# Reading a helical interface: a designed binder against a FliH/HrpE-domain protein

The target is the flagellar assembly protein FliH/type III secretion system HrpE domain-containing protein from Frigoriglobus tundricola, possibly a single domain of it.

Target sequence: MQELQRAAVELATTIASRLLHERVVAGDFPMDAKVRDMIAQLGADVPVVVRLNPADLDLLKGRLGGAPLSPDRDDPRFVPDPALTRGGCQVEGRESMLMSDVTRELEDIRADLLRSIDNARP

Starting binder sequence: MTEEEKEDEEAIEEFYKLFDGEYVDRQMREFVEEHLPDYSDEEKEEIQKLGLVALAKIIREIFGGEV

Predicted complex (target, then binder):
């Protein structure tokens, strides 16, 4: 059973990687939702700067259509950063900074799933 | 139906709103045949069932749970 579960995790993360890569390259990834989620991860800290790849920032602006990112608070300053990969995002608050991209998120999820299987013990 | 099974079905339903089912099923079958050829047909089918649930939940987590 654990062996089948591990194989299922490898299957799932591999397929997820392919599907998400296709979406990111096509510009069909919800960067607005990604940025909102990372701001939420700051907790009580105040978002000051959000950095995105220039192409992703253009897509984000198109999706927002001039509307604020969040209706409940002021937008952070958006900065294009060509050093960031497509799908990557950096959120800087007053006290902290978060950095993420799709590849990193998938590896973190894969590792968590494999640890959960190992800890369940047959 | 248990609460867990209900959550799994909901995740899969959301996932298929984002991605084509035939394409995904082909990708999963090709992965299993290429990388896991030594499993029985029954084991391969179980791996794909478990994998689909895991895949749907991974996608939900990355997209922030909204579709």
């Amino acid at each position: 059973m654990q062996e089948l579960q591990r194989a299922a995790v490898e299957l799932a993360t591999t397929i997820a990687s392919r599907l998400l890569h296709e979406r990111v390259v096509a510009g069909d990834f919800p960067m607005d939702a990604k940025v909102r989620d990372m701001i939420a991860q700051l907790g009580a800290d105040v978002p000051v700067v959000v950095r995105l790849n220039p192409a992703d920032l253009d897509l984000l602006k198109g999706r927002l259509g001039g509307a604020p990112l969040s209706p409940d608070r002021d937008d952070p300053r958006f900065v294009p950063d060509p050093a960031l990969t497509r799908g990557g995002c950096q959120v800087e608050g007053r006290e902290s900074m978060l950095m993420s991209d799709v590849t990193r998120e998938l590896e973190d999820i894969r590792a968590d799933l494999l640890r959960s299987i190992d800890n369940a013990r047959p | 139906m248990t609460e867990e099974e209900k959550e799994d079905e909901e995740a899969i339903e959301e996932f298929y709103k984002l991605f084509d089912g035939e394409y995904v099923d082909r990708q999963m079958r090709e992965f299993v045949e290429e990388h896991l050829p030594d499993y029985s047909d029954e084991e391969k089918e179980e791996i794909q069932k478990l994998g689909l649930v895991a895949l749907a939940k991974i996608i939900r987590e990355i997209f922030g749970g909204e579709v």

Every structure and every outcome below is computed: a structure prediction model judges how well each interface holds together, and no binding is measured in the lab.

## 1. Positions 31 and 55

What happens when the starting binder, the first parent sequence, takes Phe31→Tyr + Leu55→Phe, one change in helix 2 and one in helix 3?

The design comes out behind in the prediction, so the parent sequence stays. Phe31 lies against the target's Glu10, Leu11 and Thr14; Tyr31 keeps Leu11 and Thr14 but loses Glu10. Phe55 still reaches all four residues that Leu55 touches, the target's Ala12, Ile15, Ala16 and Leu19. Elsewhere, the binder's Phe15 lets go of the target's Leu19. Perhaps the bulkier ring at 55 disturbs its surroundings, but the two changes are not separated.

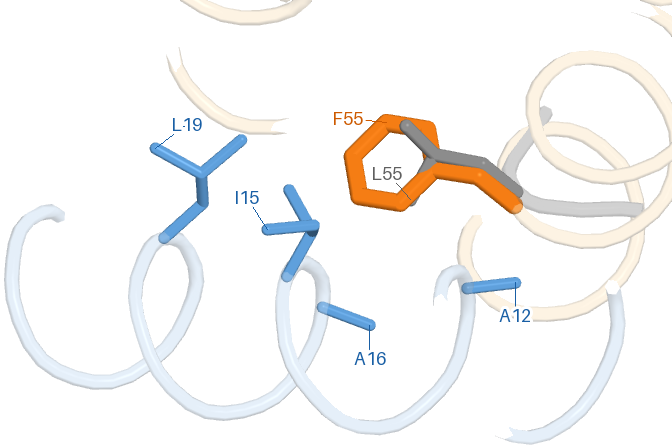
Close-up of Leu55→Phe in the binder, with the old side chain gray, the new one orange and the target's Ala12, Ile15, Ala16 and Leu19 blue. Only one of the repeated predictions is pictured each time, with dashes for its possible hydrogen bonds; a bond that most other predictions lack is treated as absent in the text.

## 2. Positions 43 and 59

Both positions are in helix 3, and both side chains meet a target leucine. How does the parent sequence respond to Glu43→Lys + Ile59→Arg?

The predicted effect is negative, and neither change is kept. Lys43 still rests on the target's Leu4, as Glu43 does. Position 59 differs more: Ile59 covers the target's Leu20, while Arg59 has no lasting contact with the target. Binder Leu55 also loses the target's Leu19. A likely reason is that a charged arginine suits a greasy leucine surface less well than isoleucine does, though the share owed to Lys43 is unknown.

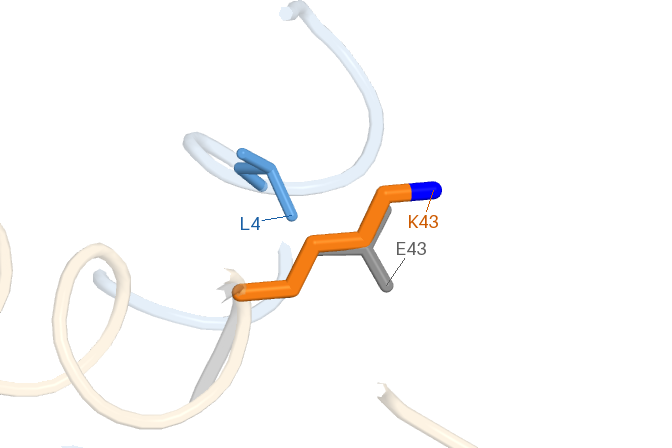
Close-up of Glu43→Lys in the binder, with the target's Leu4.

## 3. Positions 51 and 58

Gly51 sits in helix 3, lightly brushing the target's Ala8, Leu11 and Ala12. One helix face along, Ile58 is held among Ala12, Thr13, Ile109 and Leu113. What does Gly51→Met + Ile58→Asn do?

This pair is predicted to be strongly damaging, and the parent sequence is unchanged. The model no longer places the binder dependably, so the new side chains have no contacts worth reading. One possible cause is crowding: methionine puts a long side chain where glycine has none, close to the target's helix. Asn58 may contribute as well, and the result cannot divide the blame.

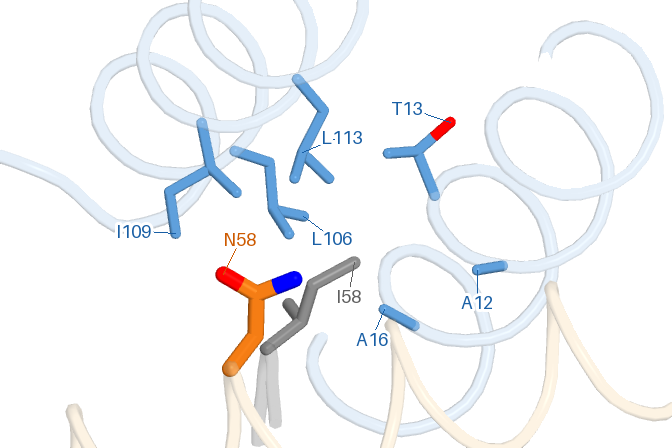
Close-up of Ile58→Asn, the variant laid onto the earlier design's pose, with the target's Ala12, Thr13, Ala16, Leu106, Ile109 and Leu113.

## 4. Positions 18, 50, 51 and 58

Can the same parent sequence absorb Leu18→Phe + Leu50→Phe + Gly51→Gln + Ile58→Tyr?

It comes out far behind in the prediction, and all four changes are dropped. In the parent, Leu18 in helix 1 uses its backbone to hydrogen-bond the target's Arg23, Leu50 in helix 3 covers the target's Leu4 and Gln5, and Gly51 and Ile58 face the target as described above. With the changes, the binder's placement becomes unreliable, so what replaces those contacts is unknown. All four new side chains are larger than the old ones, and too much bulk in a close-fitting interface is a reasonable suspicion, no more.

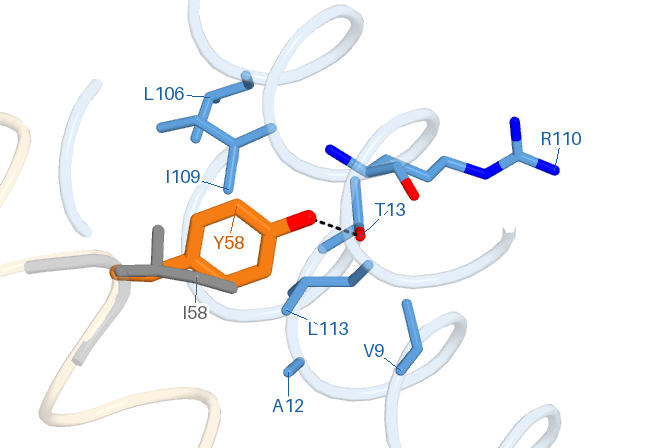
Close-up of Ile58→Tyr in the binder, with the target's Val9, Ala12, Thr13, Leu106, Ile109, Arg110 and Leu113.

## 5. Positions 15, 32, 47 and 58

These changes look milder on paper: Phe15→Tyr + Val32→Ile + Ile47→Met + Ile58→Leu. Does similar chemistry give a similar result?

No: the predicted effect is strongly negative, and the parent sequence carries on. Before the changes, Phe15 in helix 1 touches the target's Leu19, Val32 in helix 2 just grazes Leu11, Ile47 in helix 3 nestles against Leu4, Ala7 and Ala8, and Ile58 fills its place near Ala12 and Ile109. Afterwards no trustworthy arrangement emerges. The contacts do not explain so large a drop, and no one change can be singled out.

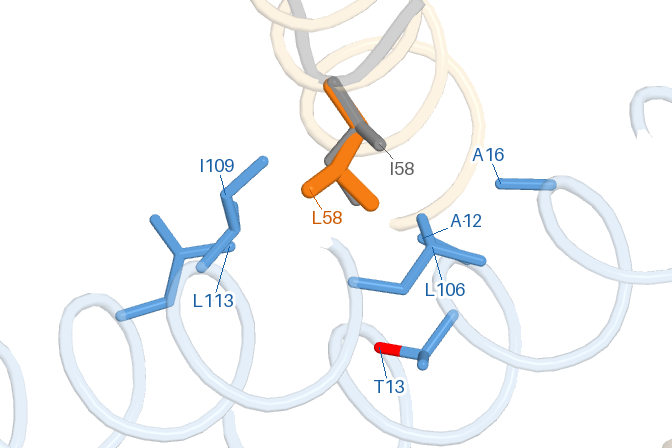
Close-up of Ile58→Leu in the binder, with the target's Ala12, Thr13, Ala16, Leu106, Ile109 and Leu113.

## 6. Positions 27, 31, 43 and 58

Now consider Gln27→Met + Phe31→Arg + Glu43→Tyr + Ile58→Leu, spread over helices 2 and 3. Is the interface kept?

The design is predicted to be severely damaging, and the parent sequence remains. Gln27 originally meets the target's Ile15 and hydrogen-bonds Arg18; Phe31 covers Glu10, Leu11 and Thr14; Glu43 lies on Leu4. None of the replacements can be assigned contacts, because the predicted placement is not dependable. Arg31 may be a poor exchange, since it puts a charge where an aromatic ring had covered the target's Leu11. Still, four changes arrive together.

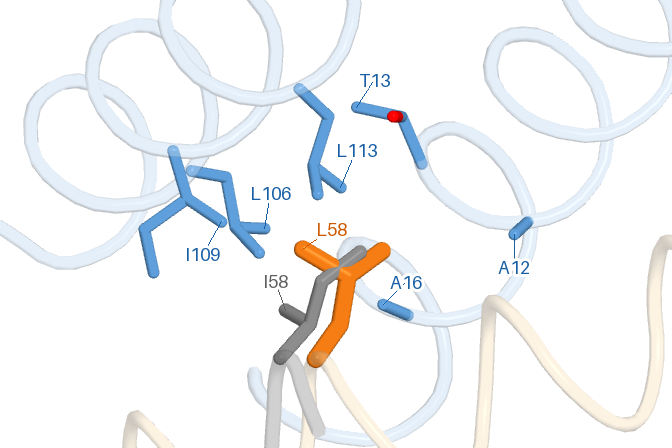
Close-up of Ile58→Leu in the binder, with the target's Ala12, Thr13, Ala16, Leu106, Ile109 and Leu113.

## 7. Positions 27 and 54

What if Gln27→Ile in helix 2 is joined by Ala54→Gly in helix 3?

The pair comes out far behind in the prediction, so the parent sequence is kept. Here the contacts are readable. Ile27 still touches the target's Ile15 and Arg18, but the hydrogen bond to Arg18 is gone. Gly54, like Ala54, only skims the target's Ala12. Binder Met28 gains Ile15, while Tyr39 loses both its hydrogen bond and its packing with the target's Glu3, and Leu50 loses Gln5. Glycine tends to loosen a helix, which may matter in helix 3, but the pair leaves this untested.

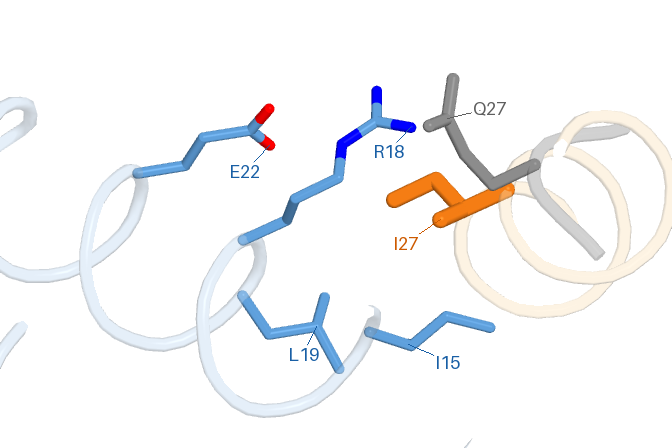
Close-up of Gln27→Ile in the binder, with the target's Ile15, Arg18, Leu19 and Glu22.

## 8. Positions 54 and 63

Position 54 now goes the other way in size, while an aromatic near the end of helix 3 shrinks: Ala54→Leu + Phe63→Leu. Where does this leave the design?

It comes out ahead in the prediction and becomes the new parent sequence. Leu54 reaches the target's Ala8, Val9 and Leu113, where Ala54 had only a faint contact with Ala12. Leu63 keeps all of Phe63's partners: Leu20, Phe29 and Pro30. Binder Glu66 gains Pro30, while Tyr39 loses Glu3. The added greasy contact at 54 is a plausible source of the gain, although Leu63 arrives with it.

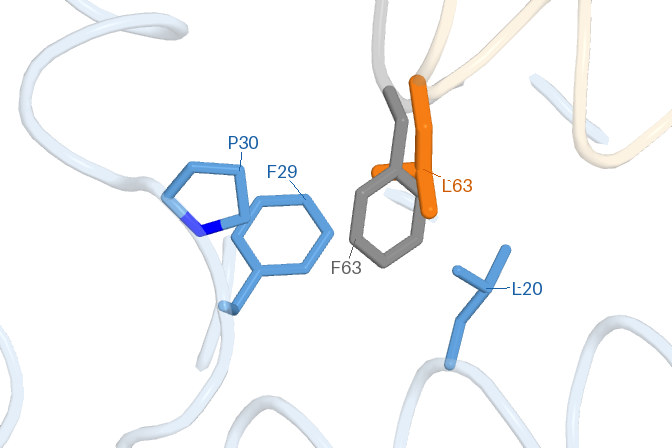
Close-up of Phe63→Leu in the binder, with the target's Leu20, Phe29 and Pro30.

## 9. Positions 19 and 31

Each of two phenylalanines gains a hydroxyl group: Phe19→Tyr in a loop + Phe31→Tyr in helix 2. Does the added polarity change the prediction?

Hardly at all: the design is predicted to be tolerated, level with the parent sequence, which is retained. Tyr19 keeps the target's Leu19 and Arg23 and adds a side-chain hydrogen bond to the backbone of Leu19. Tyr31 again keeps Leu11 and Thr14 without Glu10. Binder Ile59 gains Ala16 and Leu63 gains Arg23, but Leu18 loses its backbone hydrogen bond to Arg23 and Leu36 loses Ala7. These gains and losses may roughly cancel.

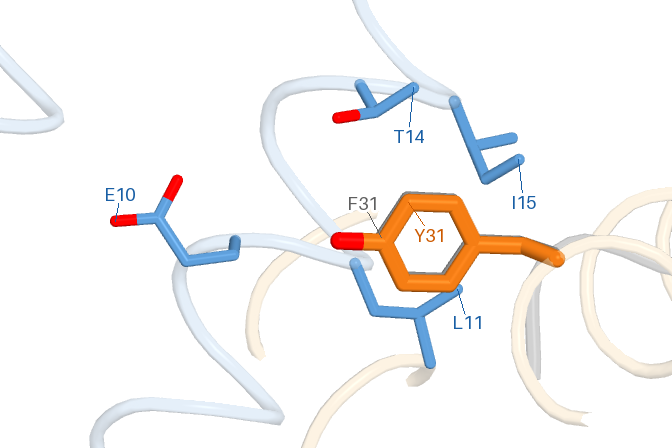
Close-up of Phe31→Tyr in the binder, with the target's Glu10, Leu11, Thr14 and Ile15.

## 10. Positions 36 and 66

Two loop residues change next: Leu36→Phe + Glu66→Pro. How much does the parent sequence depend on them?

Little, it seems, since the two together are predicted to be neutral; the parent sequence does not change. Phe36 holds the target's Ala7 just as Leu36 does. Glu66 touches Pro30 and Ala33 and its side chain hydrogen-bonds the backbone of Lys34, all of which Pro66 gives up. Binder Val32 gains Leu11 and Ile59 gains Ala16. Residue 66 is next to last in the chain, where contacts are often loose, so losing them may cost little.

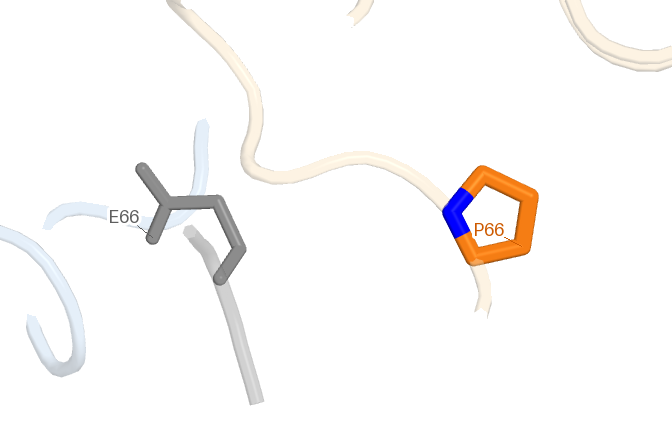
Close-up of Glu66→Pro, the old binder laid onto the new pose, with no target residue close enough to be drawn.

## 11. Positions 48 and 54

Leu54 is now part of the parent sequence. Will a larger, aromatic side chain do there, in Gln48→Arg + Leu54→Phe?

The two changes are predicted to be tolerated, with no real difference either way, and they are not carried forward. Phe54 touches the same target residues as Leu54: Ala8, Val9 and Leu113. Arg48, like Gln48, makes only slight contact with Leu11. Since phenylalanine is also hydrophobic, it probably serves this greasy patch about as well as leucine.

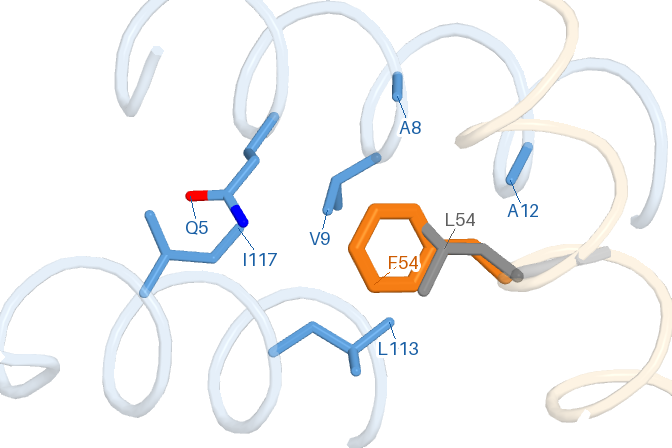
Close-up of Leu54→Phe in the binder, with the target's Gln5, Ala8, Val9, Ala12, Leu113 and Ile117.

## 12. Positions 36 and 51

Gly51 returns, this time with a compact ring in its place: Leu36→Ile + Gly51→Pro. What does the prediction say?

It calls the design even with the parent sequence, which stays in place. Pro51 makes firmer contact with the target's Ala8 and Leu11 than Gly51 does, while Ile36 loses Ala7. Helix 2 shifts its partners: binder Tyr23 trades Leu19 and its Glu22 hydrogen bond for Ile15 and Arg18, Val24 loses Leu19, and Phe31 gains Leu4. Proline is compact and nonpolar, which may be why it fits beside Ala8 and Leu11.

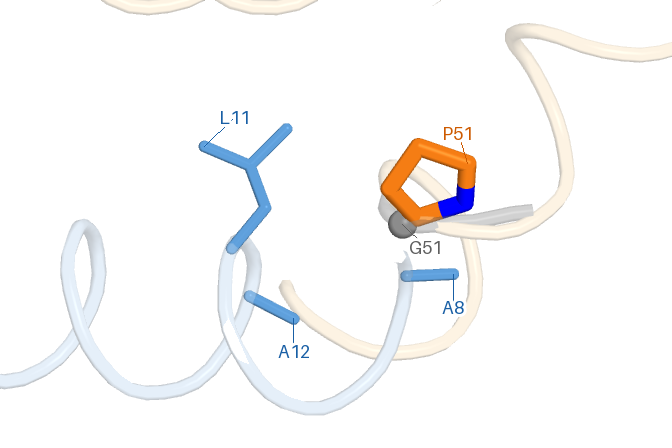
Close-up of Gly51→Pro in the binder, with the target's Ala8, Leu11 and Ala12.

## 13. Positions 19, 27, 31 and 43

Four positions change at once: Phe19→Glu + Gln27→Leu + Phe31→Tyr + Glu43→Met. Does the parent sequence gain or lose?

It gains: the predicted effect is positive, and this design is the new parent sequence. Glu19 still touches the target's Leu19 and now forms a salt bridge with Arg23. Leu27 gives up the hydrogen bond to Arg18 but stays against Ile15 and Arg18. Tyr31 keeps Leu11 and Thr14, and Met43 keeps Leu4. Tyr39 hydrogen-bonds Glu3 again, Met28 gains Ile15 and Ile59 gains Ala16, while Val24 loses Leu19 and Leu36 loses Ala7. The pairing of opposite charges at 19 is an attractive explanation, but the gain belongs to the set.

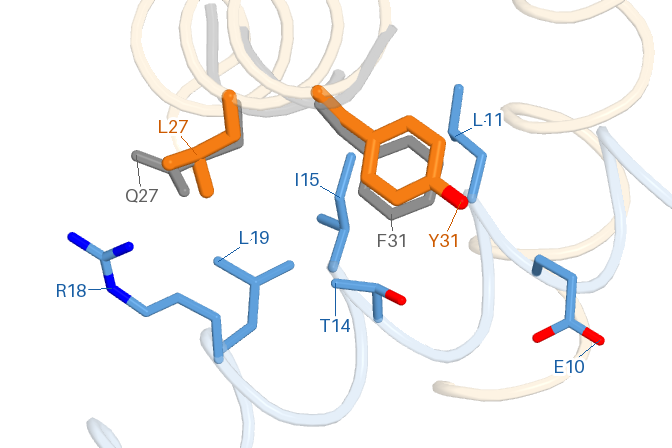
Close-up of Phe31→Tyr and Gln27→Leu in the binder, with the target's Glu10, Leu11, Thr14, Ile15, Arg18 and Leu19.

## 14. Positions 19, 31, 54 and 62

Three of the residues just adopted or gained earlier change again, along with one in helix 3: Glu19→Met + Tyr31→Trp + Leu54→Asp + Ile62→Gln. Does the interface survive?

It is predicted to be badly damaging, and the parent sequence is untouched. The parent has Glu19 paired with the target's Arg23, Tyr31 on Leu11 and Thr14, Leu54 among Ala8, Val9 and Leu113, and Ile62 among Leu20, Phe29, Leu106 and Ile109. The variant has no reliable placement. Asp54 would set a negative charge in a greasy patch, a likely handicap, though not one shown on its own.

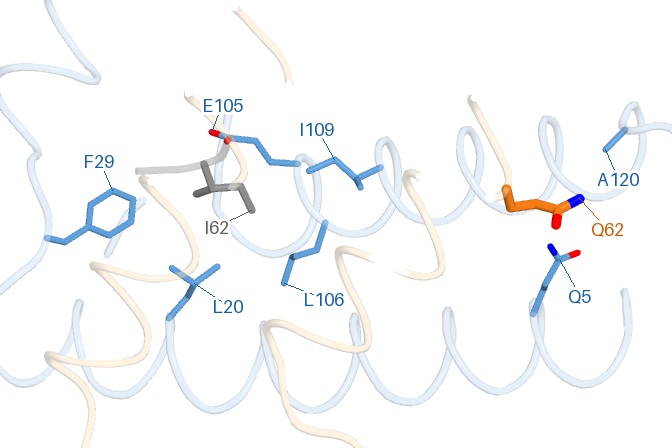
Close-up of Ile62→Gln, the variant laid onto the earlier design's pose, with the target's Gln5, Leu20, Phe29, Glu105, Leu106, Ile109 and Ala120.

## 15. Positions 55, 58, 63 and 67

How does helix 3, with the chain's last residue, take Leu55→Met + Ile58→Gln + Leu63→Met + Val67→Tyr?

Calmly: the four are predicted to be tolerated as a group, and the parent sequence holds its place. Met55 keeps the target's Ala12 and Ile15 but loses Ala16 and Leu19. Gln58 stays on Ala12 and Ile109, adds Leu106 and hydrogen-bonds Thr13. Met63 retains Leu20, Arg23, Phe29 and Pro30, and residue 67 has no steady contact before or after. Leu18, Ile59 and Ile62 each gain a contact. The new hydrogen bond may help offset the polarity of Gln58.

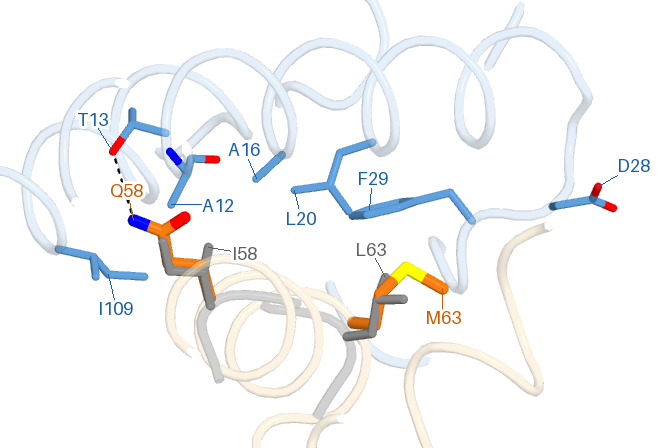
Close-up of Ile58→Gln and Leu63→Met in the binder, with the target's Ala12, Thr13, Ala16, Leu20, Asp28, Phe29 and Ile109.

## 16. Positions 19, 23, 27 and 47

What follows from more hydrophobic surface, in Glu19→Val + Tyr23→Phe + Leu27→Phe + Ile47→Phe?

The design comes out far behind in the prediction, and the parent sequence stays. Val19 keeps the target's Leu19 but loses the salt bridge with Arg23. Phe23 loses Glu22, hydrogen bond included, and picks up Arg18. Phe27 swaps Arg18 for Leu11 and Thr14, and Phe47 adds Leu11 to Leu4, Ala7 and Ala8. Tyr31 loses Thr14, Tyr39 its bond to Glu3, and Met43 Leu4. More packing does not rescue the design; lost charge pairing at 19 may be part of the reason.

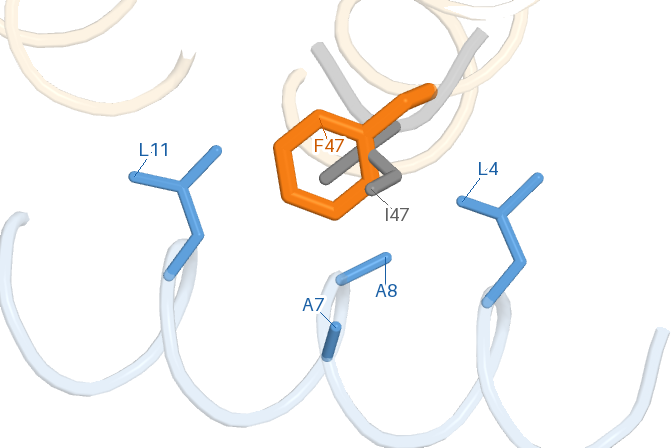
Close-up of Ile47→Phe in the binder, with the target's Leu4, Ala7, Ala8 and Leu11.

## 17. Positions 23, 54, 61 and 62

Here every replacement resembles the original: Tyr23→Phe + Leu54→Ile + Glu61→Asp + Ile62→Leu. Is resemblance enough?

Not in this combination, which comes out behind in the prediction; the parent sequence is kept. Phe23 keeps the target's Leu19 but loses Glu22. Ile54 exchanges Leu113 for Ala12, Asp61 no longer holds Ile109, and Leu62 exchanges Phe29 for Glu105. Leu63 loses Pro30. Phenylalanine lacks the hydroxyl that tyrosine has, which likely accounts for the missing hydrogen bond, but not necessarily for the whole decline.

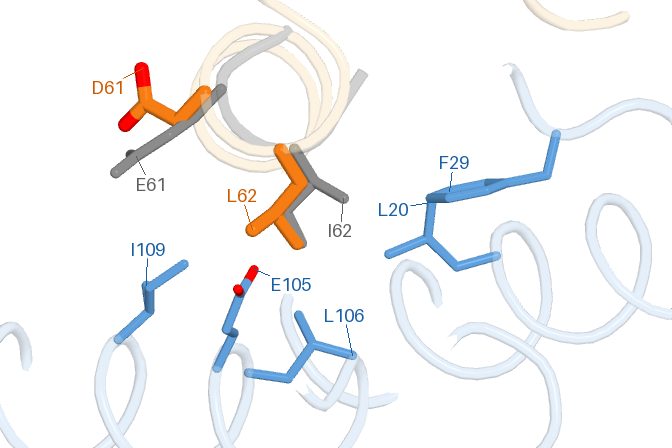
Close-up of Ile62→Leu and Glu61→Asp in the binder, with the target's Leu20, Phe29, Glu105, Leu106 and Ile109.

## 18. Positions 8, 9, 28 and 50

Two helix 1 residues away from the target change with two that face it: Asp8→Asn + Glu9→Met + Met28→Arg + Leu50→Ile. What is the net result?

The design is predicted to be neutral, and the parent sequence is not replaced. Positions 8 and 9 have no steady target contact in either version. Arg28 keeps the target's Ile15 but loses Leu11; Ile50 keeps Ala8 but loses Gln5. Isoleucine remains hydrophobic like leucine, which may be why position 50 accepts it.

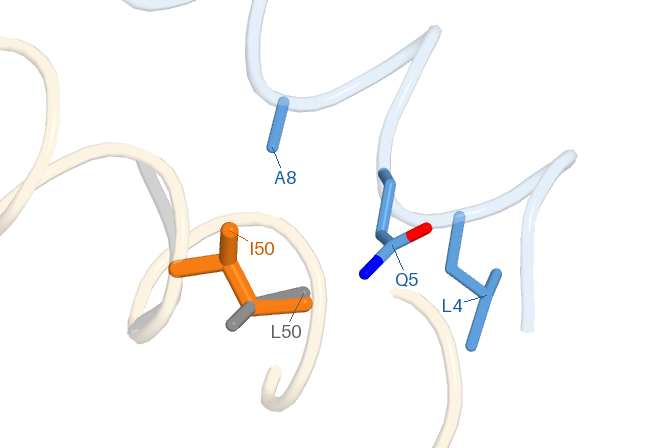
Close-up of Leu50→Ile in the binder, with the target's Leu4, Gln5 and Ala8.

## The best design and what this target wants

The overall best is the design from section 13, predicted to be far better than the starting binder. It differs by Phe19→Glu, Gln27→Leu, Phe31→Tyr, Glu43→Met, Ala54→Leu and Phe63→Leu.

Final binder sequence: MTEEEKEDEEAIEEFYKLEDGEYVDRLMREYVEEHLPDYSDEMKEEIQKLGLVLLAKIIREILGGEV

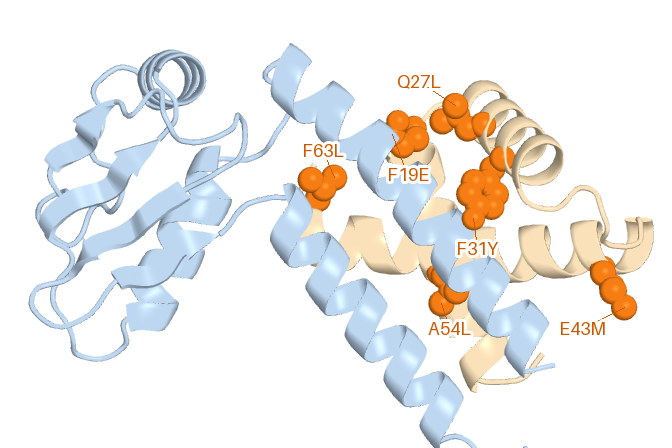
The whole final complex, with the target pale blue, the binder pale orange and the side chains that differ from the start shown as orange spheres.

The predictions favor a binder whose helix 3 lays a hydrophobic stripe along the target's helices. Positions 47, 50, 54, 55, 58, 59, 62 and 63 carry most of it. At 54, leucine or phenylalanine serves the patch of Ala8, Val9 and Leu113; glycine and aspartate appear only in designs that fall far behind. At 63, leucine is part of a gain, and methionine is tolerated. Position 50 accepts isoleucine, and 55 accepts methionine in a neutral set, while phenylalanine at 55 appears in a losing pair.

Position 58 calls for caution. Isoleucine is the safe choice, and glutamine is tolerated in one set, but asparagine, tyrosine and leucine all occur in strongly damaging combinations. Isoleucine is likewise the safer choice at 47, 59 and 62, where every replacement tried belongs to a losing design. At 51, the predictions favor staying compact: glycine or proline, rather than methionine or glutamine.

Around the target's Arg23, glutamate at 19 is the favored partner, and both designs that remove it fall far behind, though always with other changes. Tyrosine at 23 offers a hydrogen bond to Glu22, and both designs with phenylalanine there lose ground. In helix 2, leucine at 27 and tyrosine at 31 suit the stretch from Leu11 to Arg18 in the best design, even though tyrosine at 31 also appears in a losing pair. At 43, methionine against Leu4 belongs to a gain, while lysine and tyrosine belong to losses.

What to avoid, then, is charge set against the greasy stripe, long side chains at 51, and the belief that extra bulk or a look-alike residue is automatically safe. Because most changes come in groups, these are leanings of the predictions, best checked one change at a time.